The target is the bacterial putative mRNA interferase YoeB: MPSDERPLKLTWTLAAWEDYQYWQSQDKKTLKRINALIQDCLRHPFEGIGKPEPLRENLSGFWSRRIDETHRLVYCVDGEALVVIACRYHY

The starting binder is an antibody Fv, numbered sequentially along each chain: VH: QVQLVQSGAEVKKPGSSVKVSCKASGGTSGLNFFGWVRQAPGQGLEWVGSVSVNSGRTNYARKFQGRVTITADKSSNIAYMELTSLRFEDTAVYYCARENFPIVVGSDDYDYGPSDVWGQGTTVTVSS VL: QSALTQPPSASGSPGQSVTISCTGTYNDIRGLNFFSWYQQHAGKVPKLMIFEDKFRPSGVPDRFSGSKSGNTASLTVSGLQAEDEADYYCSSGIAFFRGLVFGGGTKLTVL

Predicted complex (target, then binder):
Amino acid sequence: MPSDERPLKLTWTLAAWEDYQYWQSQDKKTLKRINALIQDCLRHPFEGIGKPEPLRENLSGFWSRRIDETHRLVYCVDGEALVVIACRYHY
Amino acid sequence: QVQLVQSGAEVKKPGSSVKVSCKASGGTSGLNFFGWVRQAPGQGLEWVGSVSVNSGRTNYARKFQGRVTITADKSSNIAYMELTSLRFEDTAVYYCARENFPIVVGSDDYDYGPSDVWGQGTTVTVSS
Amino acid sequence: QSALTQPPSASGSPGQSVTISCTGTYNDIRGLNFFSWYQQHAGKVPKLMIFEDKFRPSGVPDRFSGSKSGNTASLTVSGLQAEDEADYYCSSGIAFFRGLVFGGGTKLTVL
């Protein structure tokens, strides 16, 4: 985990950013949940709210947290970046 | 803006090893990977593996697991691909490539769309 | 390991539209398996045309479009021009070259 002196940089794939914009226009409650998950990821990427779990096989190195029964926040850490891969649908 | 220059052609015997270098000129502030792709004569593209410049994390195609090592030197901006136990079917042009895919929110400015850059290719010929 | 199937060839006349398919055997209902398309003219290095299923890099004309339905990606070239004659490769994987697999390629001929 990076130190408090150099926090993780929040980074998005274009697909993930498109998912985020979808929630901005469609569902304020879900957006608030996603924001809480992201804030928690920035503090401790591999533990905390949303039942963080590592993904396997061709997704090894990625992590998932639960947004709700249908949707997941999928992300990884690469150096000093927290990279959001998706925040809509279930992988 | 960014250019990739690869080391020169190699002729190798079966069972030997080859190490190809790829030097990037110019930098990037986003996610930064070197990928290696090969193309045998008259054939299609085949992914070999990749390395993250920022973290050093590698991923290899299953076909090459155990025979390939990919590294990157962040300070010199050079990536290397070493392939061991060479076989005749390893004869190919080996390309390095870089792709950047980030939007970074609340951090340094950078291009947010992908920009692929390919090296010129390095011909490796395996013959007895 | 997953495989990507492309037709070996495709053709069209100038001004027409051509669609090249790319079908994976690997499960993409997870939503994380991104498709990309690469163009390669004879004797040249490949060039990225489409990434993350549907996005175009800067400098790629909007007559190139990508889509995905289930485990099949499609590249559509509209307003076909002579310079579009090339080999086209799909790939699937995630944005960091992770798990990247290439299709066998499609030779596009402009008649």
């Amino acid at each position: 985990m990076p130190s408090d002196e150099r926090p993780l940089k929040l980074t998005w794939t274009l697909a993930a950013w498109e998912d985020y914009q979808y929630w901005q226009s469609q569902d304020k409650k879900t957006l608030k949940r996603i924001n809480a998950l992201i804030q928690d990821c920035l503090r401790h990427p591999f533990e905390g709210i949303g039942k963080p779990e590592p993904l396997r096989e061709n997704l090894s190195g990625f992590w998932s947290r639960r947004i709700d029964e249908t949707h997941r926040l999928v992300y990884c850490v690469d150096g000093e970046a927290l990279v959001v891969i998706a925040c809509r649908y279930h992988y | 803006q960014v250019q990739l220059v690869q080391s020169g052609a190699e002729v190798k015997k079966p069972g030997s090893s080859v190490k190809v270098s790829c030097k990037a000129s110019g930098g990037t502030s986003g996610l930064n990977f070197f990928g290696w792709v090969r193309q045998a004569p008259g054939q299609g593209l085949e992914w070999v593996g990749s390395v993250s410049v920022n973290s050093g994390r590698t991923n290899y195609a299953r076909k090459f697991q155990g025979r390939v090592t990919i590294t990157a030197d962040k300070s010199s901006n050079i990536a290397y691909m070493e392939l061991t136990s060479l076989r005749f079917e390893d004869t190919a042009v080996y390309y390095c490539a870089r792709e950047n895919f980030p939007i970074v929110v609340g951090s340094d400015d950078y291009d947010y769309g992908p920009s692929d850059v390919w090296g010129q290719g390095t011909t490796v010929t395996v013959s007895s | 390991q997953s495989a990507l199937t492309q037709p070996p060839s495709a053709s069209g006349s100038p001004g027409q539209s051509v669609t090249i398919s790319c079908t994976g055997t690997y499960n993409d209902i997870r939503g994380l398996n991104f498709f990309s398309w690469y163009q390669q003219h004879a004797g040249k290095v490949p060039k990225l045309m489409i990434f993350e299923d549907k996005f175009r890099p800067s400098g790629v004309p909007d007559r190139f479009s990508g889509s995905k339905s289930g485990n099949t990606a499609s590249l559509t070239v509209s307003g076909l021009q002579a310079e579009d004659e090339a080999d086209y490769y799909c790939s699937s994987g995630i944005a960091f070259f992770r798990g990247l697999v290439f299709g066998g390629g499609t030779k596009l001929t402009v008649l």

The site spans target strands (Lys9 to Trp12, Val74, Cys76, Asp78, Val83, Ile85), a helix (Leu14, Ala15, Trp17, Glu18) and loops (Asn58 to Phe62, Tyr91). VH meets Asp78 and the strand around Trp12, while VL covers the helix and a hydrophobic patch around Leu59 and Phe62.

Every structure and outcome here is a model's prediction, not a laboratory measurement. Each mutant is built on and compared with the reference, the best design so far.

## VH R57K + VL L32V

How does VH R57K + VL L32V compare with the reference in predicted affinity?

Result: It matches the reference closely. In CDR-H2, Arg57 hydrogen-bonds to the backbone of target Val77, which lysine only brushes. In CDR-L1, the shorter Val32 keeps target Leu59 and Val74 and trades Tyr91 for Ile85, so it still finds hydrophobic partners. The arginine's bond seems dispensable here.

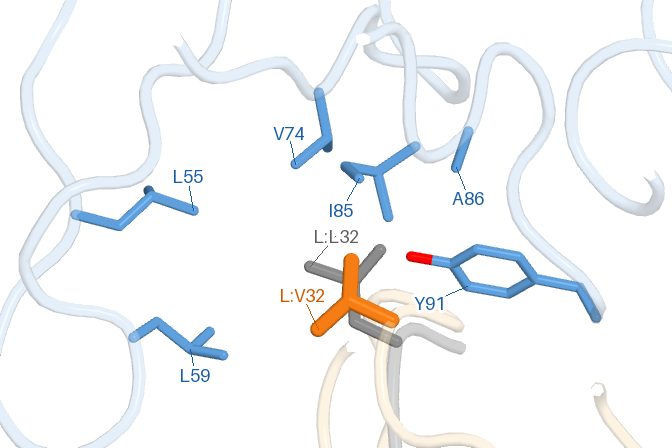
VL L32V is shown near target Leu59, Val74, Ile85 and Tyr91, with the old side chain gray, the new one orange and target residues blue. Each close-up shows one of several predicted models, with close polar atoms joined by dashes; the text goes by what most predictions agree on, which may be fewer bonds.

## VH S52T + VL F96L

Does VH S52T + VL F96L make this Fv a weaker binder?

Result: Yes, it is predicted to be weaker. In CDR-H2, Ser52 hydrogen-bonds to target Asp78, but threonine makes no lasting contact despite its hydroxyl. In CDR-L3, replacing Phe96 with leucine keeps target Phe62 and exchanges Cys76 and Val83 for Ile85. Either change could be responsible.

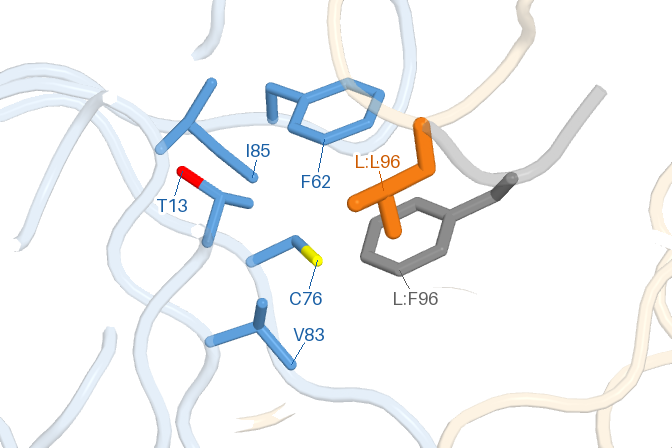
VL F96L is shown with target Phe62, Cys76, Val83 and Ile85.

## VL R30G + I94L

What does VL R30G + I94L do to binding strength?

Result: Predicted strength is essentially unaffected. Arg30 in CDR-L1 only grazes target Asn58, Leu59 and Tyr91, so glycine gives up little. In CDR-L3, Leu94 keeps isoleucine's contact with target Phe62 and adds Leu59, as suits a similar hydrophobic side chain.

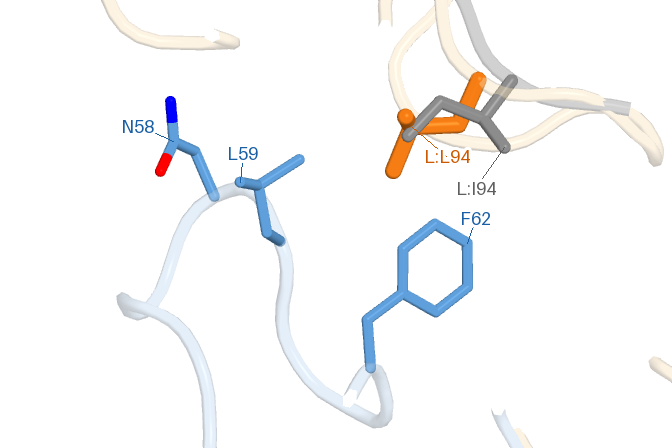
VL I94L is shown with target Asn58, Leu59 and Phe62.

## VL F51Y + K54N

Any binding benefit from VL F51Y + K54N?

Result: None. The pair is a large predicted liability. In the reference, framework Phe51 rests against target Leu14, and Lys54 in CDR-L2 forms a salt bridge with target Glu18. Tyrosine brings a polar hydroxyl toward a nonpolar contact, and asparagine removes the charge. Either could hurt, but the mutant has no reliable modelled position from which to judge.

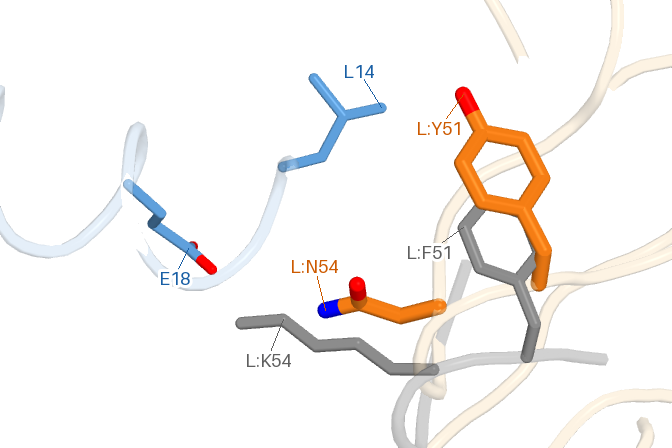
VL F51Y + K54N is shown with target Leu14 and Glu18.

## VH P102Q

Is the VH P102Q mutant a weaker or stronger partner for YoeB?

Result: Neither, the prediction suggests. Pro102 in CDR-H3 scarcely reaches target Thr11 and Trp12, and glutamine does no more. Proline's rigidity appears unnecessary, and the polar amide finds no partner.

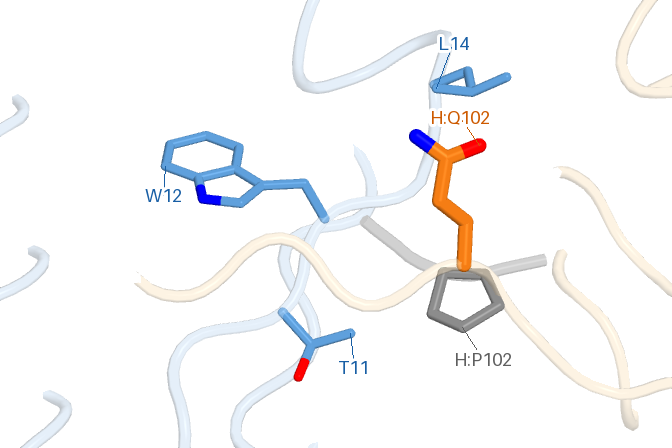
VH P102Q is shown with target Thr11, Trp12 and Leu14.

## VH P102F

Does VH P102F bring about stronger binding than the reference?

Result: Yes, stronger binding is predicted. Where proline is marginal, Phe102 lies against target Thr11, Thr13 and Val83, and nearby VH Val105 gains target Leu10. A broad nonpolar ring probably covers surface that proline and glutamine leave open. This mutant becomes the reference.

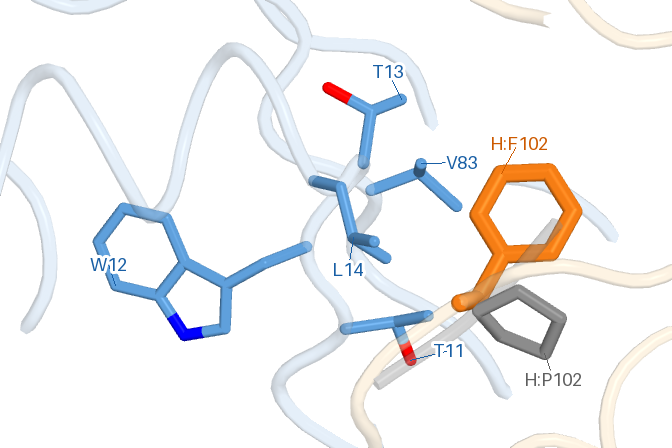
VH P102F is shown with target Thr11, Trp12, Thr13 and Val83.

## VH S55R

How does VH S55R compare with the reference in predicted affinity?

Result: It falls far short. Ser55 in CDR-H2 sits against target Asp78 and hydrogen-bonds to it. Arginine might seem a natural partner for an aspartate, but it may be too long for a spot that serine already reaches. That remains an inference, since the model cannot place this mutant with confidence.

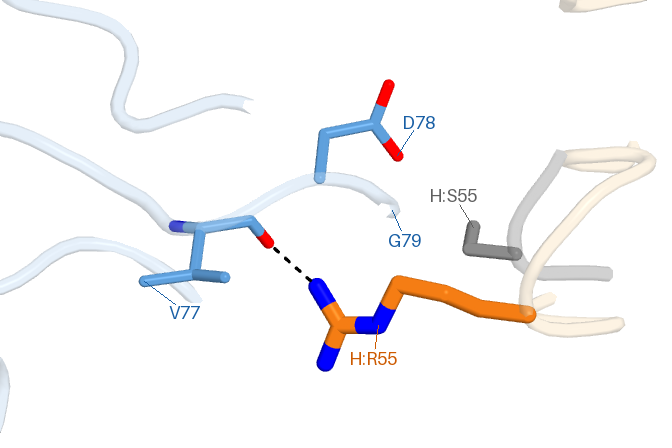
VH S55R is shown with target Val77, Asp78 and Gly79.

## VL R30G + A95P

Does VL R30G + A95P make this Fv a weaker binder?

Result: No, predicted binding is about the same. Arg30 now skims target His90 and Tyr91, and glycine still skims Tyr91. Ala95 in CDR-L3 lightly touches target Thr13 and Ile85, while proline has no persistent contact. Neither original side chain seems to contribute much.

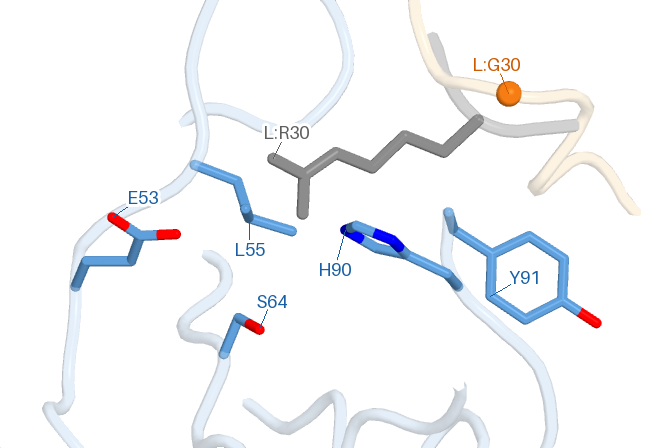
VL R30G is shown with target His90 and Tyr91.

## VL A95P + G99N

What does VL A95P + G99N do to binding strength?

Result: Predicted strength is essentially unaffected. This time Pro95 nestles against target Thr13 and Ile85, which alanine only grazes. Also in CDR-L3, Asn99 hydrogen-bonds to the backbone of target Asn58, where glycine has no regular contact. The added contacts bring no clear gain, and the structure does not reveal why.

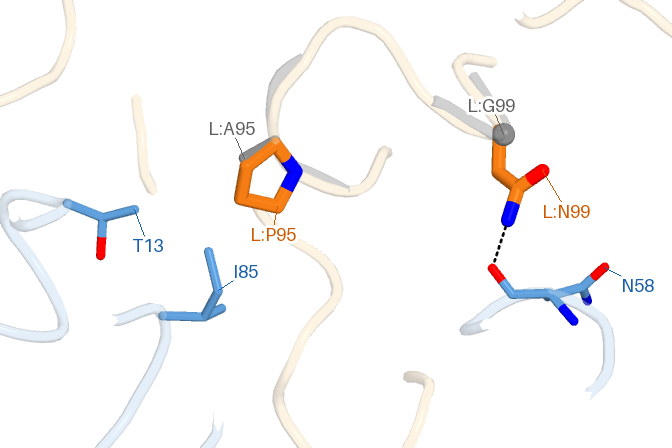
VL A95P + G99N is shown with target Thr13, Asn58 and Ile85.

## VH S52P

Any binding benefit from VH S52P?

Result: None. It is a large predicted liability. Proline has no hydroxyl to offer target Asp78 and hardly touches it, and its ring may also distort CDR-H2. Elsewhere, VL Phe96 loses target Val83. Both replacements for Ser52 lose the Asp78 bond, suggesting that a precisely placed hydroxyl matters.

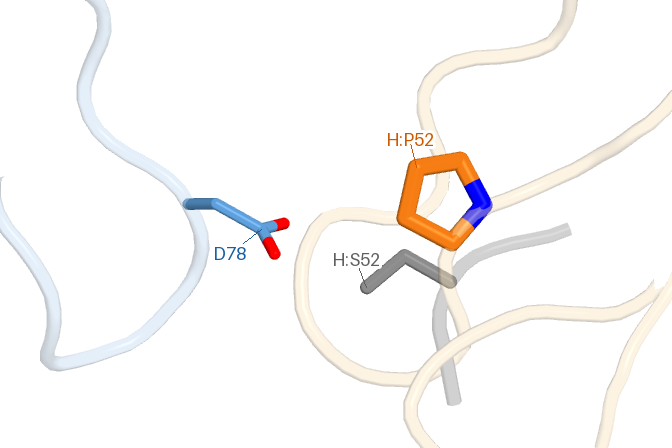
VH S52P is shown with target Asp78.

## VH V104I

Is the VH V104I mutant a weaker or stronger partner for YoeB?

Result: Weaker, the prediction suggests. In the current reference, Val104 of CDR-H3 leans on target Lys9. Isoleucine loses that contact and only brushes Leu10 and Thr11, while VL Phe96 loses target Cys76. The extra carbon may disturb how the loop lies along the strand.

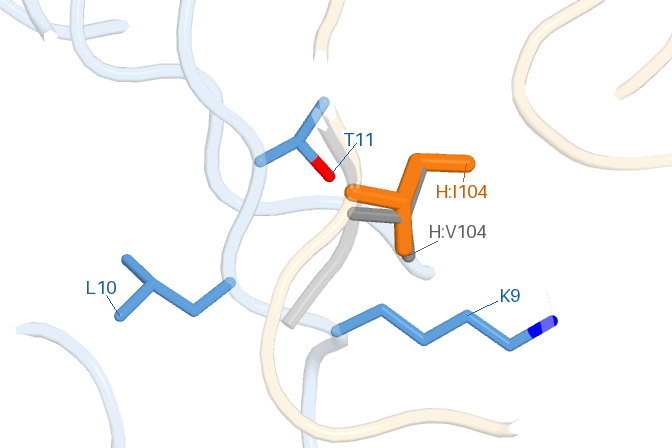
VH V104I is shown with target Lys9, Leu10 and Thr11.

## VL A95P + F96L

Does VL A95P + F96L bring about stronger binding than the reference?

Result: Yes, stronger binding is predicted. Pro95 settles against target Ile85, and Leu96 keeps Phe62 and Cys76 while giving up Val83. VL Arg98 gains a hydrogen bond to the backbone of target Asn58. A stiffer loop with a smaller hydrophobic side chain may fit better, but neither change is tested alone. The pair is carried forward, and its outcome casts suspicion on VH S52T in the earlier F96L mutant.

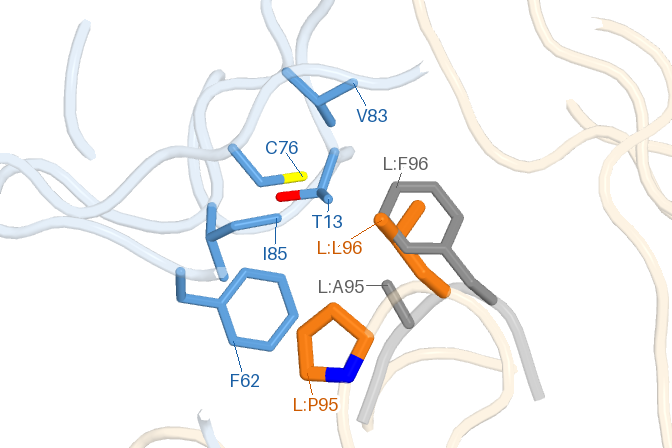
VL A95P + F96L is shown with target Phe62, Cys76, Val83 and Ile85.

## VH E99V + VL G99N

How does VH E99V + VL G99N compare with the reference in predicted affinity?

Result: It outperforms the reference. Neither glutamate nor valine at VH 99, in CDR-H3, holds a target contact. VL Asn99 merely grazes target Asn58, and VH Leu31 loses target Val83. The contacts do not explain the gain, though an effect on loop shape is possible. Both changes join the reference.

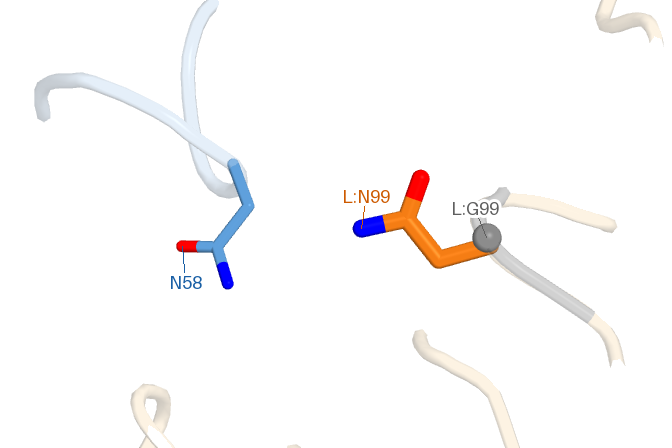
VL G99N is shown with target Asn58.

## VH N54H + I103W

Does VH N54H + I103W make this Fv a weaker binder?

Result: Yes, it is predicted to be far weaker. In CDR-H3, Trp103 preserves the backbone-to-backbone hydrogen bond with target Trp12 but loses isoleucine's packing against Leu14 and Trp17. In CDR-H2, His54 loses asparagine's faint contacts with target Asp78 to Glu80. A poor fit of the bulky indole is plausible, although histidine may share the blame.

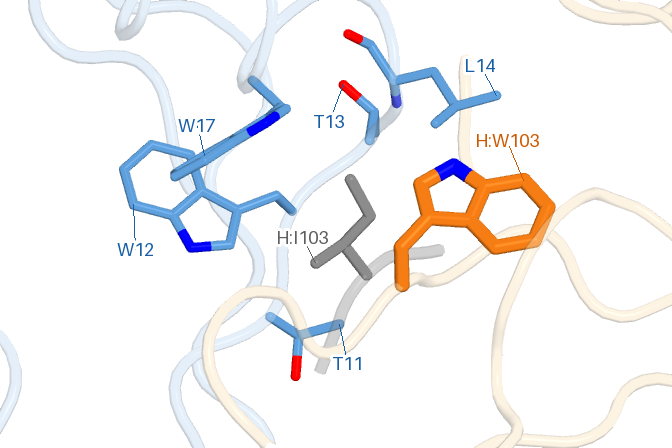
VH I103W is shown with target Trp12, Leu14 and Trp17.

## VL G31F + R98G

What does VL G31F + R98G do to binding strength?

Result: Predicted strength decreases sharply. In CDR-L1, Gly31 scarcely meets target Tyr91, whereas phenylalanine presses against Val74, Ala86, His90 and Tyr91. In CDR-L3, Gly98 forfeits arginine's hydrogen bonds to the backbone of target Asn58 and Ser60. The Fv shifts, and VH Val105, VL Leu32 and VL Pro95 each lose a contact. The new ring may push it out of place, the missing arginine may release it, or both.

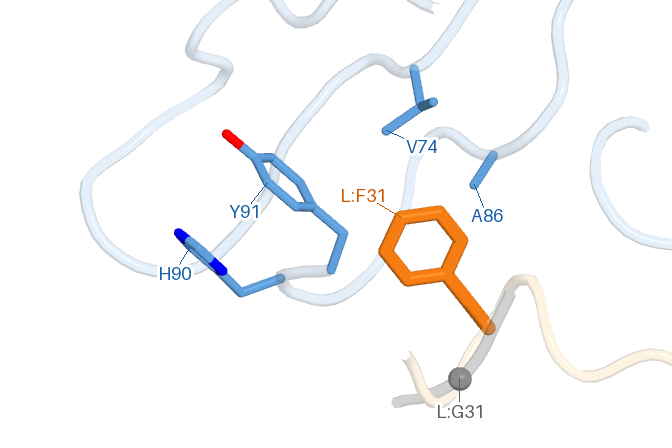
VL G31F is shown with target Val74, Ala86, His90 and Tyr91.

## What YoeB asks of a binder

The best design carries VH E99V + P102F and VL A95P + F96L + G99N. It is predicted to bind far better than the start, with a confidently modelled interface.

Its sequence is: VH: QVQLVQSGAEVKKPGSSVKVSCKASGGTSGLNFFGWVRQAPGQGLEWVGSVSVNSGRTNYARKFQGRVTITADKSSNIAYMELTSLRFEDTAVYYCARVNFFIVVGSDDYDYGPSDVWGQGTTVTVSS VL: QSALTQPPSASGSPGQSVTISCTGTYNDIRGLNFFSWYQQHAGKVPKLMIFEDKFRPSGVPDRFSGSKSGNTASLTVSGLQAEDEADYYCSSGIPLFRNLVFGGGTKLTVL

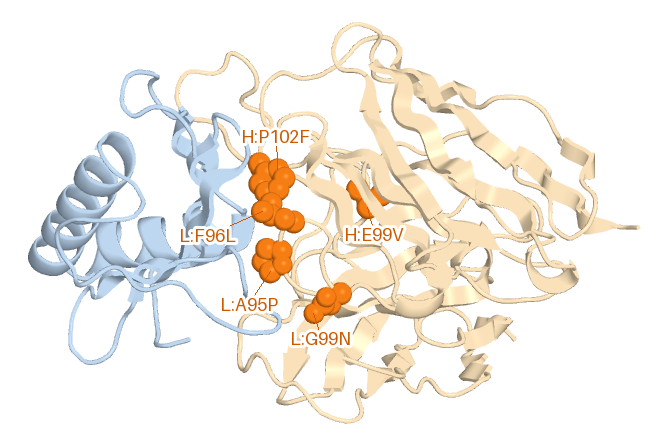
The final complex shows the target in pale blue, the binder in pale orange and side chains that differ from the start as orange spheres.

The predictions favor small hydroxyl side chains at VH 52 and 55, both serines bonding to target Asp78. Along the target's Leu10 to Trp12 strand, they favor backbone hydrogen bonds from VH Ile103 and Val105, a phenyl ring at VH 102 and valine at VH 104, with Ile103 also reaching target Leu14 and Trp17.

On the target helix, the favored design sets VL Phe51 and Phe55 against Leu14, bonds VL Glu52 to the backbone and pairs VL Lys54 with Glu18. Compact nonpolar residues at VL 32 and 94 to 96 cover target Leu59, Cys76 and Ile85, while VL Arg98 holds the backbone of target Asn58 and Ser60.

The predictions argue against proline at VH 52, arginine at VH 55 and isoleucine at VH 104. Less certainly, since these changes come in pairs, they discourage large rings at VH 103 or VL 31 and removing the positive charge at VL 54 or 98. Added bulk is favored at VH 102, where room appears to exist, but more contacts alone do not ensure better predicted binding.